A glutamate sits on one of the target's helices, with another glutamate a turn before it and a lysine a turn after. The target is a CRM domain-containing protein from Gammaproteobacteria, and the sequence shown may be just one domain of it. The binder is a nanobody of 124 residues, numbered sequentially along the chain rather than by an antibody scheme.

The target sequence is: MAISNEQRKAYRAIGHQLNPIVTIASNGLTEGVIEELNRALDDHELIKIKVSVGDRELKKEVIAEVLKISKAELVQQIGNTALLIRRNPKAKPNLSNLKRL

The starting nanobody is: QVQLVESGGGLVQAGGSLTLSCVASGRTSSIYRMGWFRQAPGKEREFVAAIIWLSGITNYADSVKGRFTISRDDAKNTVYLQMNSLKPEETAVYYCAAATTVGRRDVAGNYDYWGQGTQVTVSS

Predicted structure:
Amino acid sequence: MAISNEQRKAYRAIGHQLNPIVTIASNGLTEGVIEELNRALDDHELIKIKVSVGDRELKKEVIAEVLKISKAELVQQIGNTALLIRRNPKAKPNLSNLKRL
Amino acid sequence: QVQLVESGGGLVQAGGSLTLSCVASGRTSSIYRMGWFRQAPGKEREFVAAIIWLSGITNYADSVKGRFTISRDDAKNTVYLQMNSLKPEETAVYYCAAATTVGRRDVAGNYDYWGQGTQVTVSS
């Protein structure tokens, strides 16, 4: 499901103040990383991740894996960071980066 | 400490089909990618297909696209290679391989564990 250009702009504005909360390195998407990723998306909805995996083509491949597994949407990718959105109707307002910021 | 065992090789006529299996055991939670390579006599080992273990994303050599399908069975720690419309030049030993880190899918050196191989012979 595609986010609108207006939503994308709003998400990017919030995302600029976020620090990466999940890092994916040479071991890729391990079960532990996937659990961490899903918890972060469930709680915060909008998150920044860091992908430290060598060259640009490997980075693109890992980001595609992340999107497929998490069903999140990509808002923005800059360097080794990616901003992801997955809405959760049950997210608590004090945890969601869409509500607390 | 991952062990890979291939099976399903054999003799098949050109145009025929064959399914290879690769059972992984040991520290299988460390596997990032599984791949199939093949080596014909006098040739270098070449990439055939790969699957990223948890995401299920697949990739194929151009020579086999549309004819071969790689898949996995989560419950059995098994990867399959369905080979359809086989050609005599696809006669080779087929190897299953596992990589524990992110790397290029078609570079054999990026794979840490290898099976013993299973012979596939395609007769004309």

All structures here are predictions, and every effect on binding is judged from those models rather than measured. Each step changes the baseline, meaning the best design so far, and is compared with it. We begin with a nanobody that the prediction cannot place reliably on the target.

## Step 1: positions 54 and 103

There is reason to expect that changing L to S at position 54 in CDR2, together with G to H at position 103 in CDR3, makes binding weaker. The first change removes hydrophobic surface, and the second adds a ring where the loop had its most flexible residue. Neither design settles into a trustworthy pose, so contacts cannot explain the result. The baseline stays.

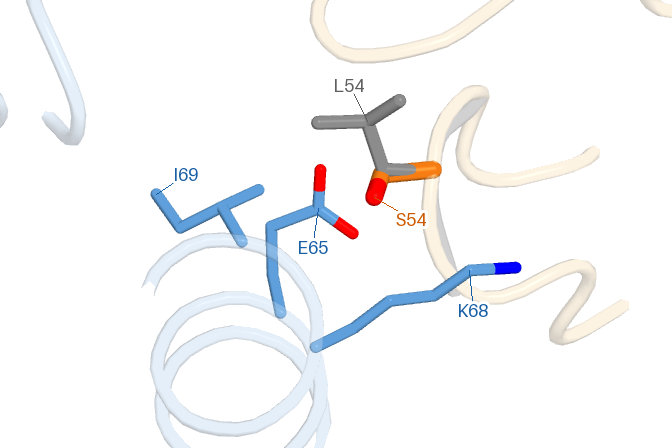
L to S at binder position 54 near target E65, K68 and I69, with the old binder laid onto the new pose, the old side chain in gray, the new in orange and target residues in blue. In every panel, a dashed line is a polar contact in that particular model; the text goes by what most predictions agree on, which may be fewer bonds.

## Step 2: positions 102 and 104

If we introduce V to D at position 102 and R to K at position 104, both in CDR3, the prediction is looser binding. A hydrophobic side chain becomes an acid, while the nearby positive charge is kept in a different shape. With the placement uncertain before and after, we cannot say which matters. Both changes are dropped.

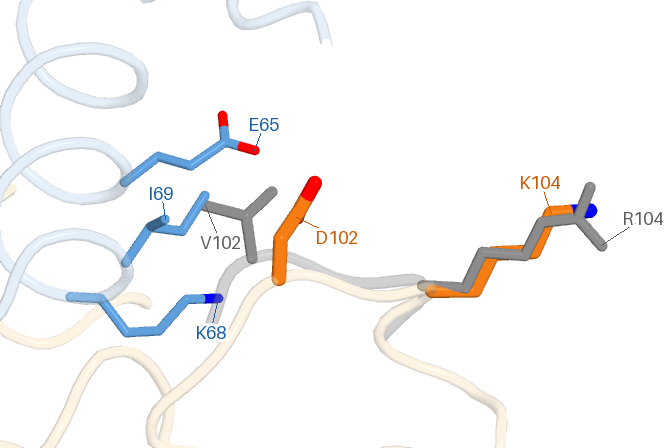
V to D at binder position 102 and R to K at 104, with target E65, K68 and I69 and the old binder laid onto the new pose.

## Step 3: positions 55 and 100

Introducing S to L at position 55 in CDR2 and T to N at position 100 in CDR3 is predicted to lower binding. Leucine replaces a small hydroxyl-bearing side chain with a larger, oily one, and asparagine swaps one polar group for another. There are still no dependable contacts to interpret, and we keep the starting design.

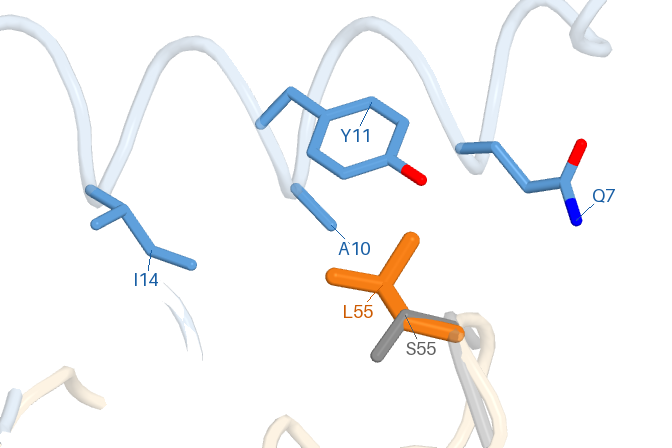
S to L at binder position 55, with target Q7, A10, Y11 and I14 and the old binder laid onto the new pose.

## Step 4: position 57

Changing I to P at position 57 in CDR2 probably impairs binding, according to the model. Proline restricts the backbone and lacks an amide hydrogen, which could disturb the loop. That is only general chemistry, since the complex remains poorly defined. I57 stays.

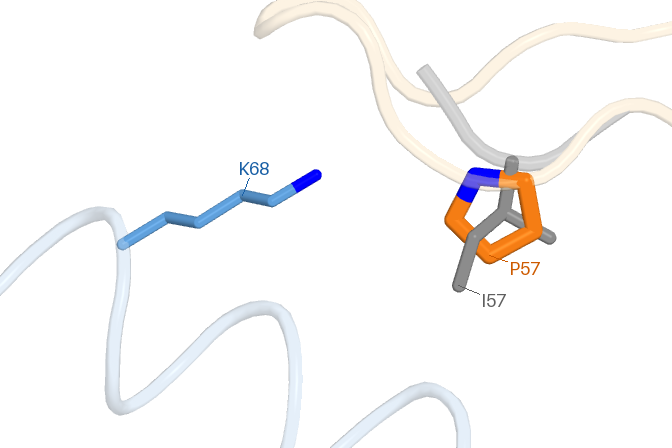
I to P at binder position 57 near target K68, with the old binder laid onto the new pose.

## Step 5: positions 52 and 55

With I to T at position 52 and S to E at position 55, the variant is predicted to be a weaker binder than the baseline. CDR2 becomes more polar and gains a negative charge, though threonine keeps the branched shape of isoleucine. No reliable pose emerges to tell these effects apart, and neither change is kept.

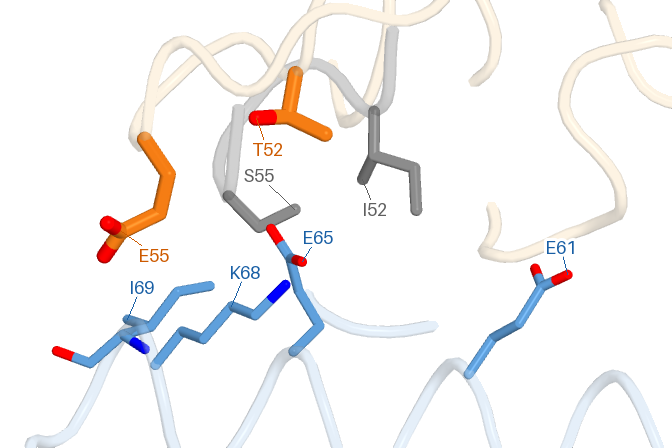
I to T at binder position 52 and S to E at 55, near target E61, E65, K68 and I69.

## Step 6: position 55

There is reason to expect that S to N at position 55 weakens binding. Because this change comes alone, we can say that the model prefers the binder's serine to a larger polar residue. The docking is too uncertain to show why, and S55 remains.

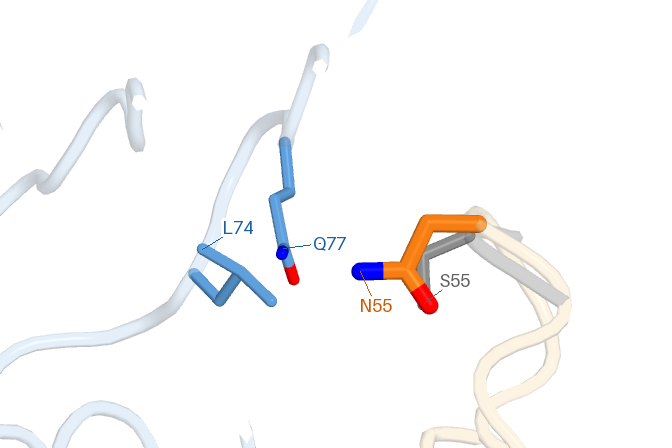
S to N at binder position 55, with target L74 and Q77 and the old binder laid onto the new pose.

## Step 7: position 103

If we introduce G to N at position 103, we see looser binding in the prediction. Glycine allows backbone angles that are costly for most residues, and CDR3 may need that freedom. Without a settled pose this is a conjecture. The starting design is still the baseline.

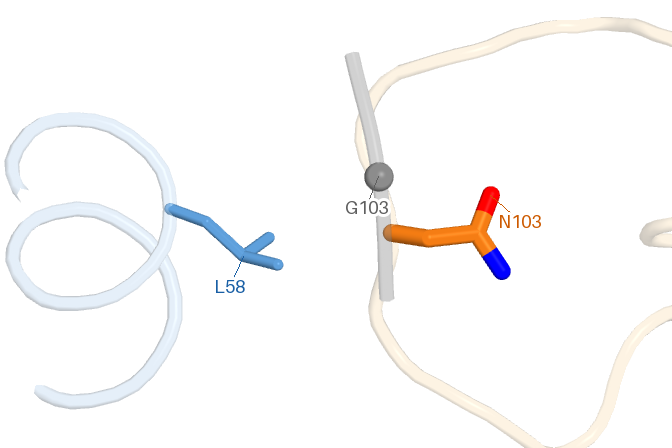
G to N at binder position 103, near target L58.

## Step 8: position 59

Introducing N to Y at position 59 in CDR2 is expected to raise binding, and the nanobody now takes a defined position on the target. The tyrosine only grazes E61 on the target's helix, a contact too light to explain the gain by itself. Its ring may help organize the binder's surface so that other residues can engage. Y59 joins the baseline.

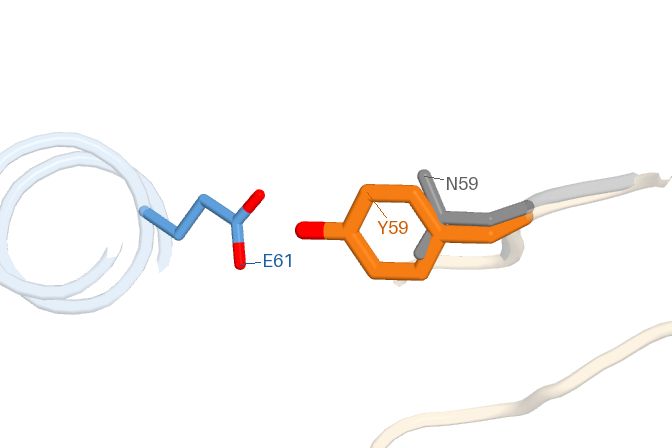
N to Y at binder position 59, beside target E61.

## Step 9: position 105

Changing R to E at position 105 in CDR3 probably impairs binding severely in the model. In the baseline, the binder's R105 forms a salt bridge with the target's E61. After the change, the pose is no longer reliable. The natural inference is that we have removed an attraction and put like charges close together. We keep R105.

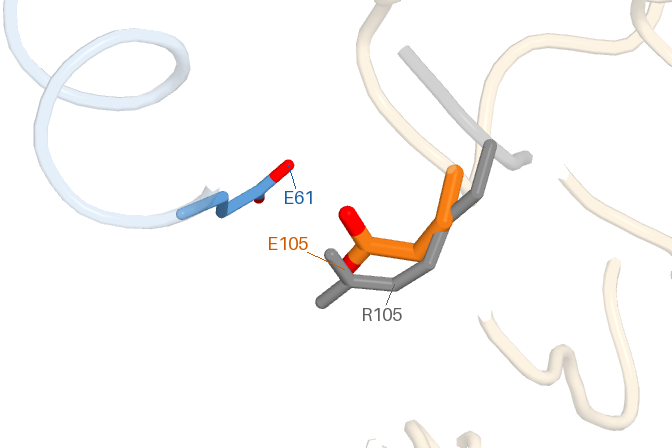
R to E at binder position 105, with target E61.

## Step 10: position 54

With L to I at position 54, the variant is predicted to be a far weaker binder than the baseline. The binder's L54 rests against target T30, E31 and I34, where a loop runs into a helix, and the isoleucine variant has no dependable placement. These side chains are isomers, so we should suspect shape. Isoleucine branches right next to the backbone, which may crowd the binder's loop or shorten its useful reach. The change is discarded.

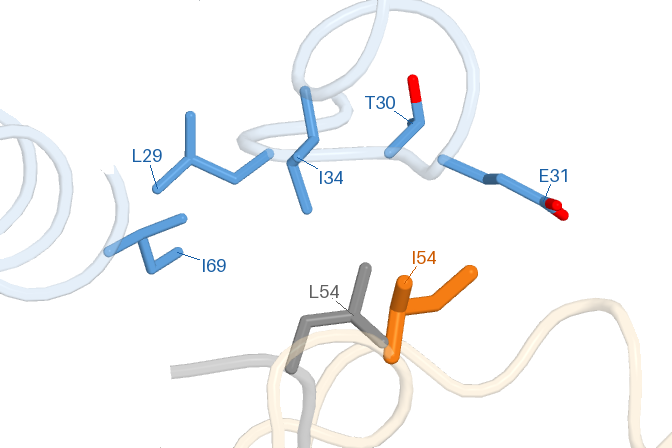
L to I at binder position 54, with target L29, T30, E31, I34 and I69.

## Step 11: positions 57 and 59

There is reason to expect that I to W at position 57, combined with Y to F at position 59, makes binding much weaker. Beforehand, the binder's I57 lies against target E65 and K68, whose side chains offer nonpolar stems, and Y59 brushes E61. Afterward, the model cannot place the binder with confidence. Tryptophan may be too bulky for this stretch of helix, or the tyrosine hydroxyl may be missed, and a paired change cannot tell us which. The baseline stands.

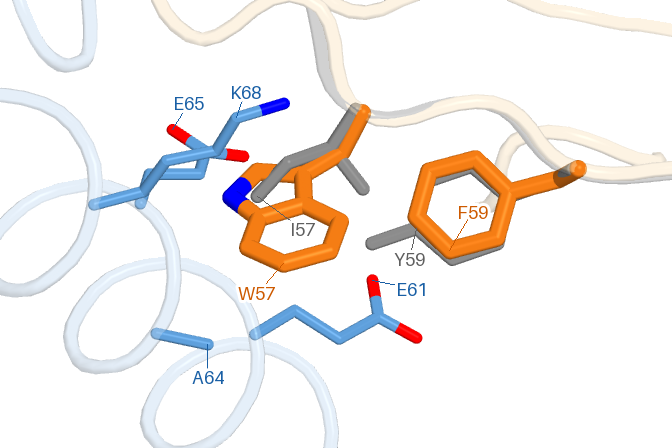
I to W at binder position 57 and Y to F at 59, laid onto the earlier design's pose, with target E61, A64, E65 and K68.

## Step 12: position 32

If we introduce Y to L at position 32 in CDR1, the prediction is much looser binding. The binder's Y32 touches G28 in a target loop and E65 on the helix, and it hydrogen bonds to E65. With leucine, the defined pose disappears. Tyrosine probably suits this spot because it combines a flat ring with a hydrogen bond donor, and leucine has neither. Y32 stays.

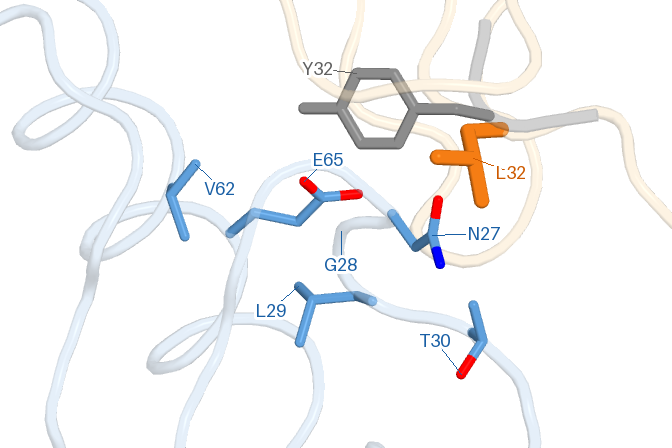
Y to L at binder position 32, with target G28, E65 and their neighbors.

## Step 13: positions 54 and 101

Introducing L to R at position 54 and T to R at position 101 in CDR3 is predicted to raise binding. The binder's R54 keeps leucine's contact with target T30 and E31, gives up I34, and adds a hydrogen bond to the backbone of L29. At position 101, simple contact with target S26 becomes a hydrogen bond.

Arginine has a long, unbranched stem that can lie along a surface and a tip that donates hydrogen bonds, which plausibly suits this polar loop. This step alone cannot divide the credit. Both arginines enter the baseline.

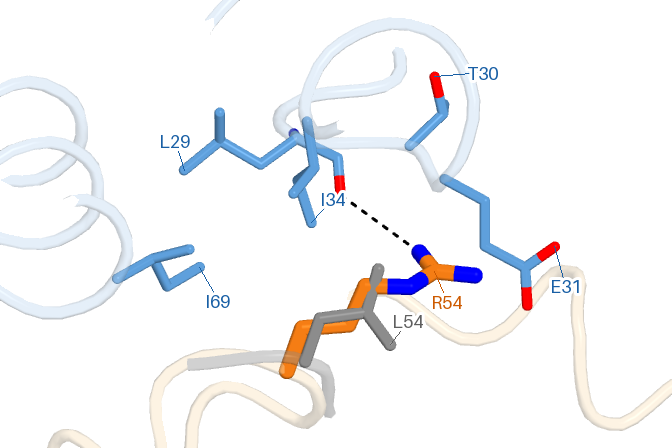
L to R at binder position 54, with target L29, T30, E31, I34 and I69.

## Step 14: positions 32 and 101

Changing Y to R at position 32 while taking R back to T at position 101 probably impairs modelled binding by a wide margin. The baseline has hydrogen bonds from Y32 to target E65 and from R101 to target S26, whereas the variant has no credible pose. Arginine could in principle pair with E65, but like leucine it lacks the aromatic ring that sits against G28. That is a possible cause, though the change at 101 may share the blame. We keep neither.

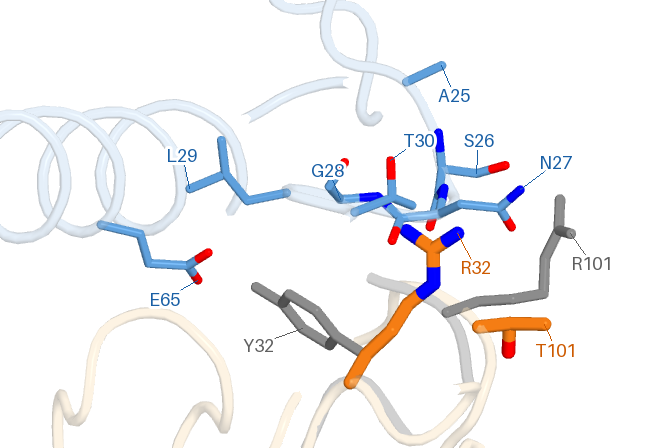
Y to R at binder position 32 and R to T at 101, laid onto the earlier design's pose, with target S26, G28, E65 and nearby loop residues.

## Step 15: position 105

With R to Y at position 105, the variant is expected to be a much weaker binder than the baseline. Tyrosine still touches the target's E61, but the salt bridge is gone. Compare step 9: reversing the charge and simply removing it are both very costly. We infer that this position needs a positive charge, and R105 is retained.

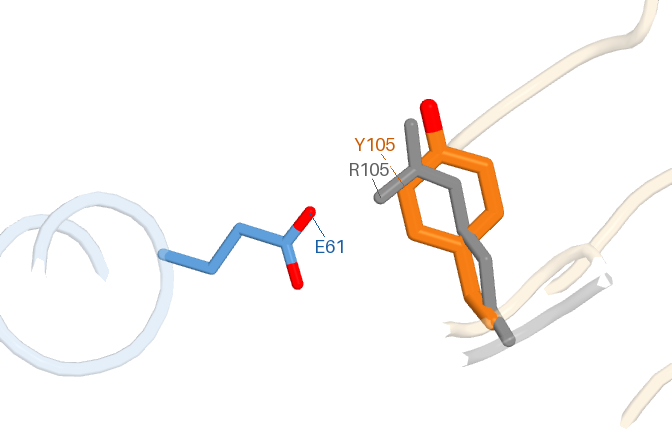
R to Y at binder position 105, beside target E61.

## Step 16: position 101

There is reason to expect that R to T at position 101, this time alone, makes binding weaker. Threonine stays in contact with target S26 but does not make arginine's hydrogen bond. This isolates a contribution from the binder's R101, which we keep. The loss is smaller than in step 14 and the pose survives, suggesting that replacing Y32 did additional harm there.

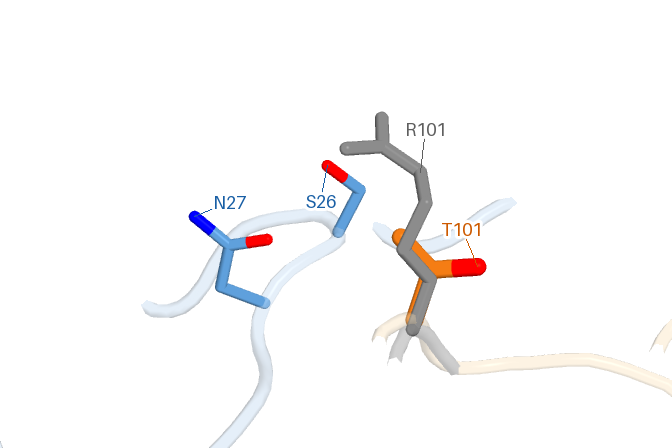
R to T at binder position 101, with target S26 and N27.

## Step 17: position 52

If we introduce I to G at position 52, the model points to tighter binding. Isoleucine presses against the target's E65, while glycine hardly reaches it. The gains appear elsewhere: the binder's R33 forms a salt bridge with target E61, and its S55 forms a hydrogen bond with E65.

Removing the side chain seems to give these polar neighbors room to reach the acidic helix. The threonine of step 5 would have left a branched side chain in the way, although that variant also changed S55 and was never well placed. G52 joins the baseline.

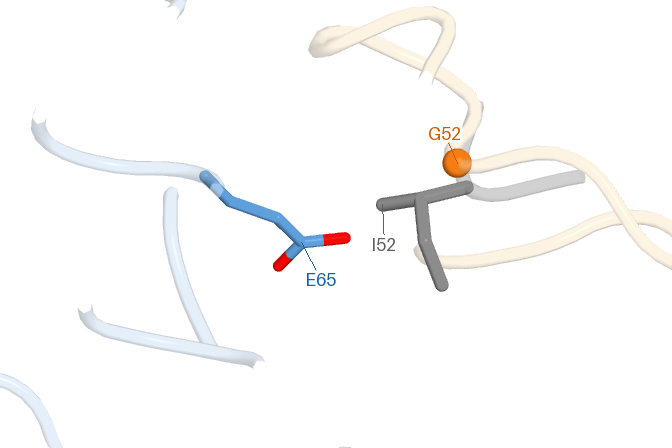
I to G at binder position 52, beside target E65.

## Step 18: positions 56 and 57

Introducing G to E at position 56 and I to M at position 57 is predicted to lower binding sharply. The binder's G56 lightly touches target K68, but the glutamate finds no lasting partner, despite the lysine's opposite charge. Methionine keeps isoleucine's contact with target A64 and K68 and loses E65.

The effects also spread. The binder's R54 picks up contact with target I69, but S55 loses its backbone hydrogen bond with K68, and R101 no longer nestles against S26. This suggests a shift in how the binder sits, for which either change could be responsible. Both are dropped.

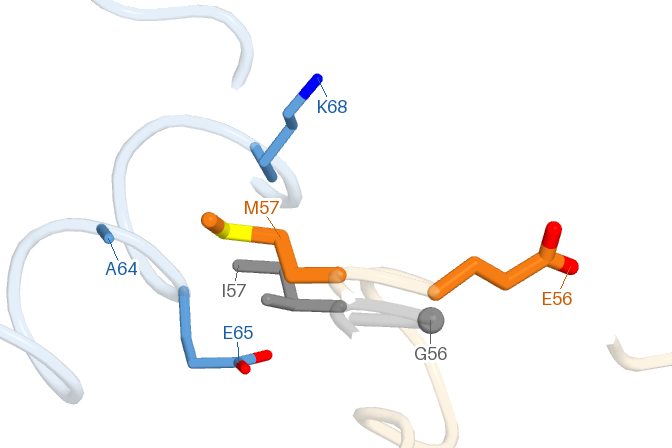
G to E at binder position 56 and I to M at 57, with target A64, E65 and K68.

## The resulting design

The best design is the one from step 17. It carries I to G at position 52, L to R at position 54, N to Y at position 59 and T to R at position 101. Its predicted binding is far better than that of the start, and its interface is modelled with confidence.

Its sequence is: QVQLVESGGGLVQAGGSLTLSCVASGRTSSIYRMGWFRQAPGKEREFVAAIGWRSGITYYADSVKGRFTISRDDAKNTVYLQMNSLKPEETAVYYCAAATRVGRRDVAGNYDYWGQGTQVTVSS

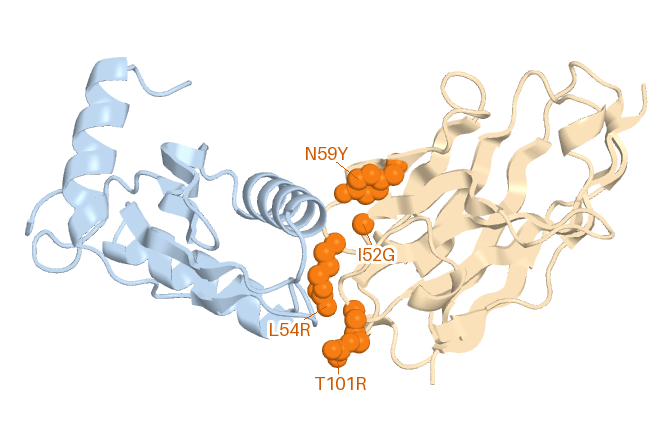
The whole final complex, with the target in pale blue, the binder in pale orange and the side chains that differ from the start as orange spheres.

## What this target wants

The predictions favor positive charges and hydrogen bond donors facing the target's acidic helix. Target E61 pairs with the binder's R105 and R33, with Y59 alongside. Target E65 takes hydrogen bonds from Y32, whose ring also meets G28, and from the small S55. Glycine at binder position 52 appears to leave room for this network. Along the same helix, I57 covers target A64, E65 and K68, while S55 touches I69 and makes a backbone hydrogen bond with K68.

At the target's loops, the models favor long donors: the binder's R54 reaches the backbone of L29, and R101 reaches S26. The binder's V102 makes a backbone-to-backbone hydrogen bond with S26 and lies against target V53, L58 and V62, and R104 pairs with target D55. These contacts suggest a compact hydrophobic residue at 102 and a positive one at 104, although neither was tested alone.

The predictions argue against removing the positive charge at binder position 105, replacing the tyrosine at 32, putting isoleucine at 54 or returning to threonine at 101. They also counsel caution around S55, G56, I57 and G103, where every variant tried fared worse, though often with a second change or an uncertain pose.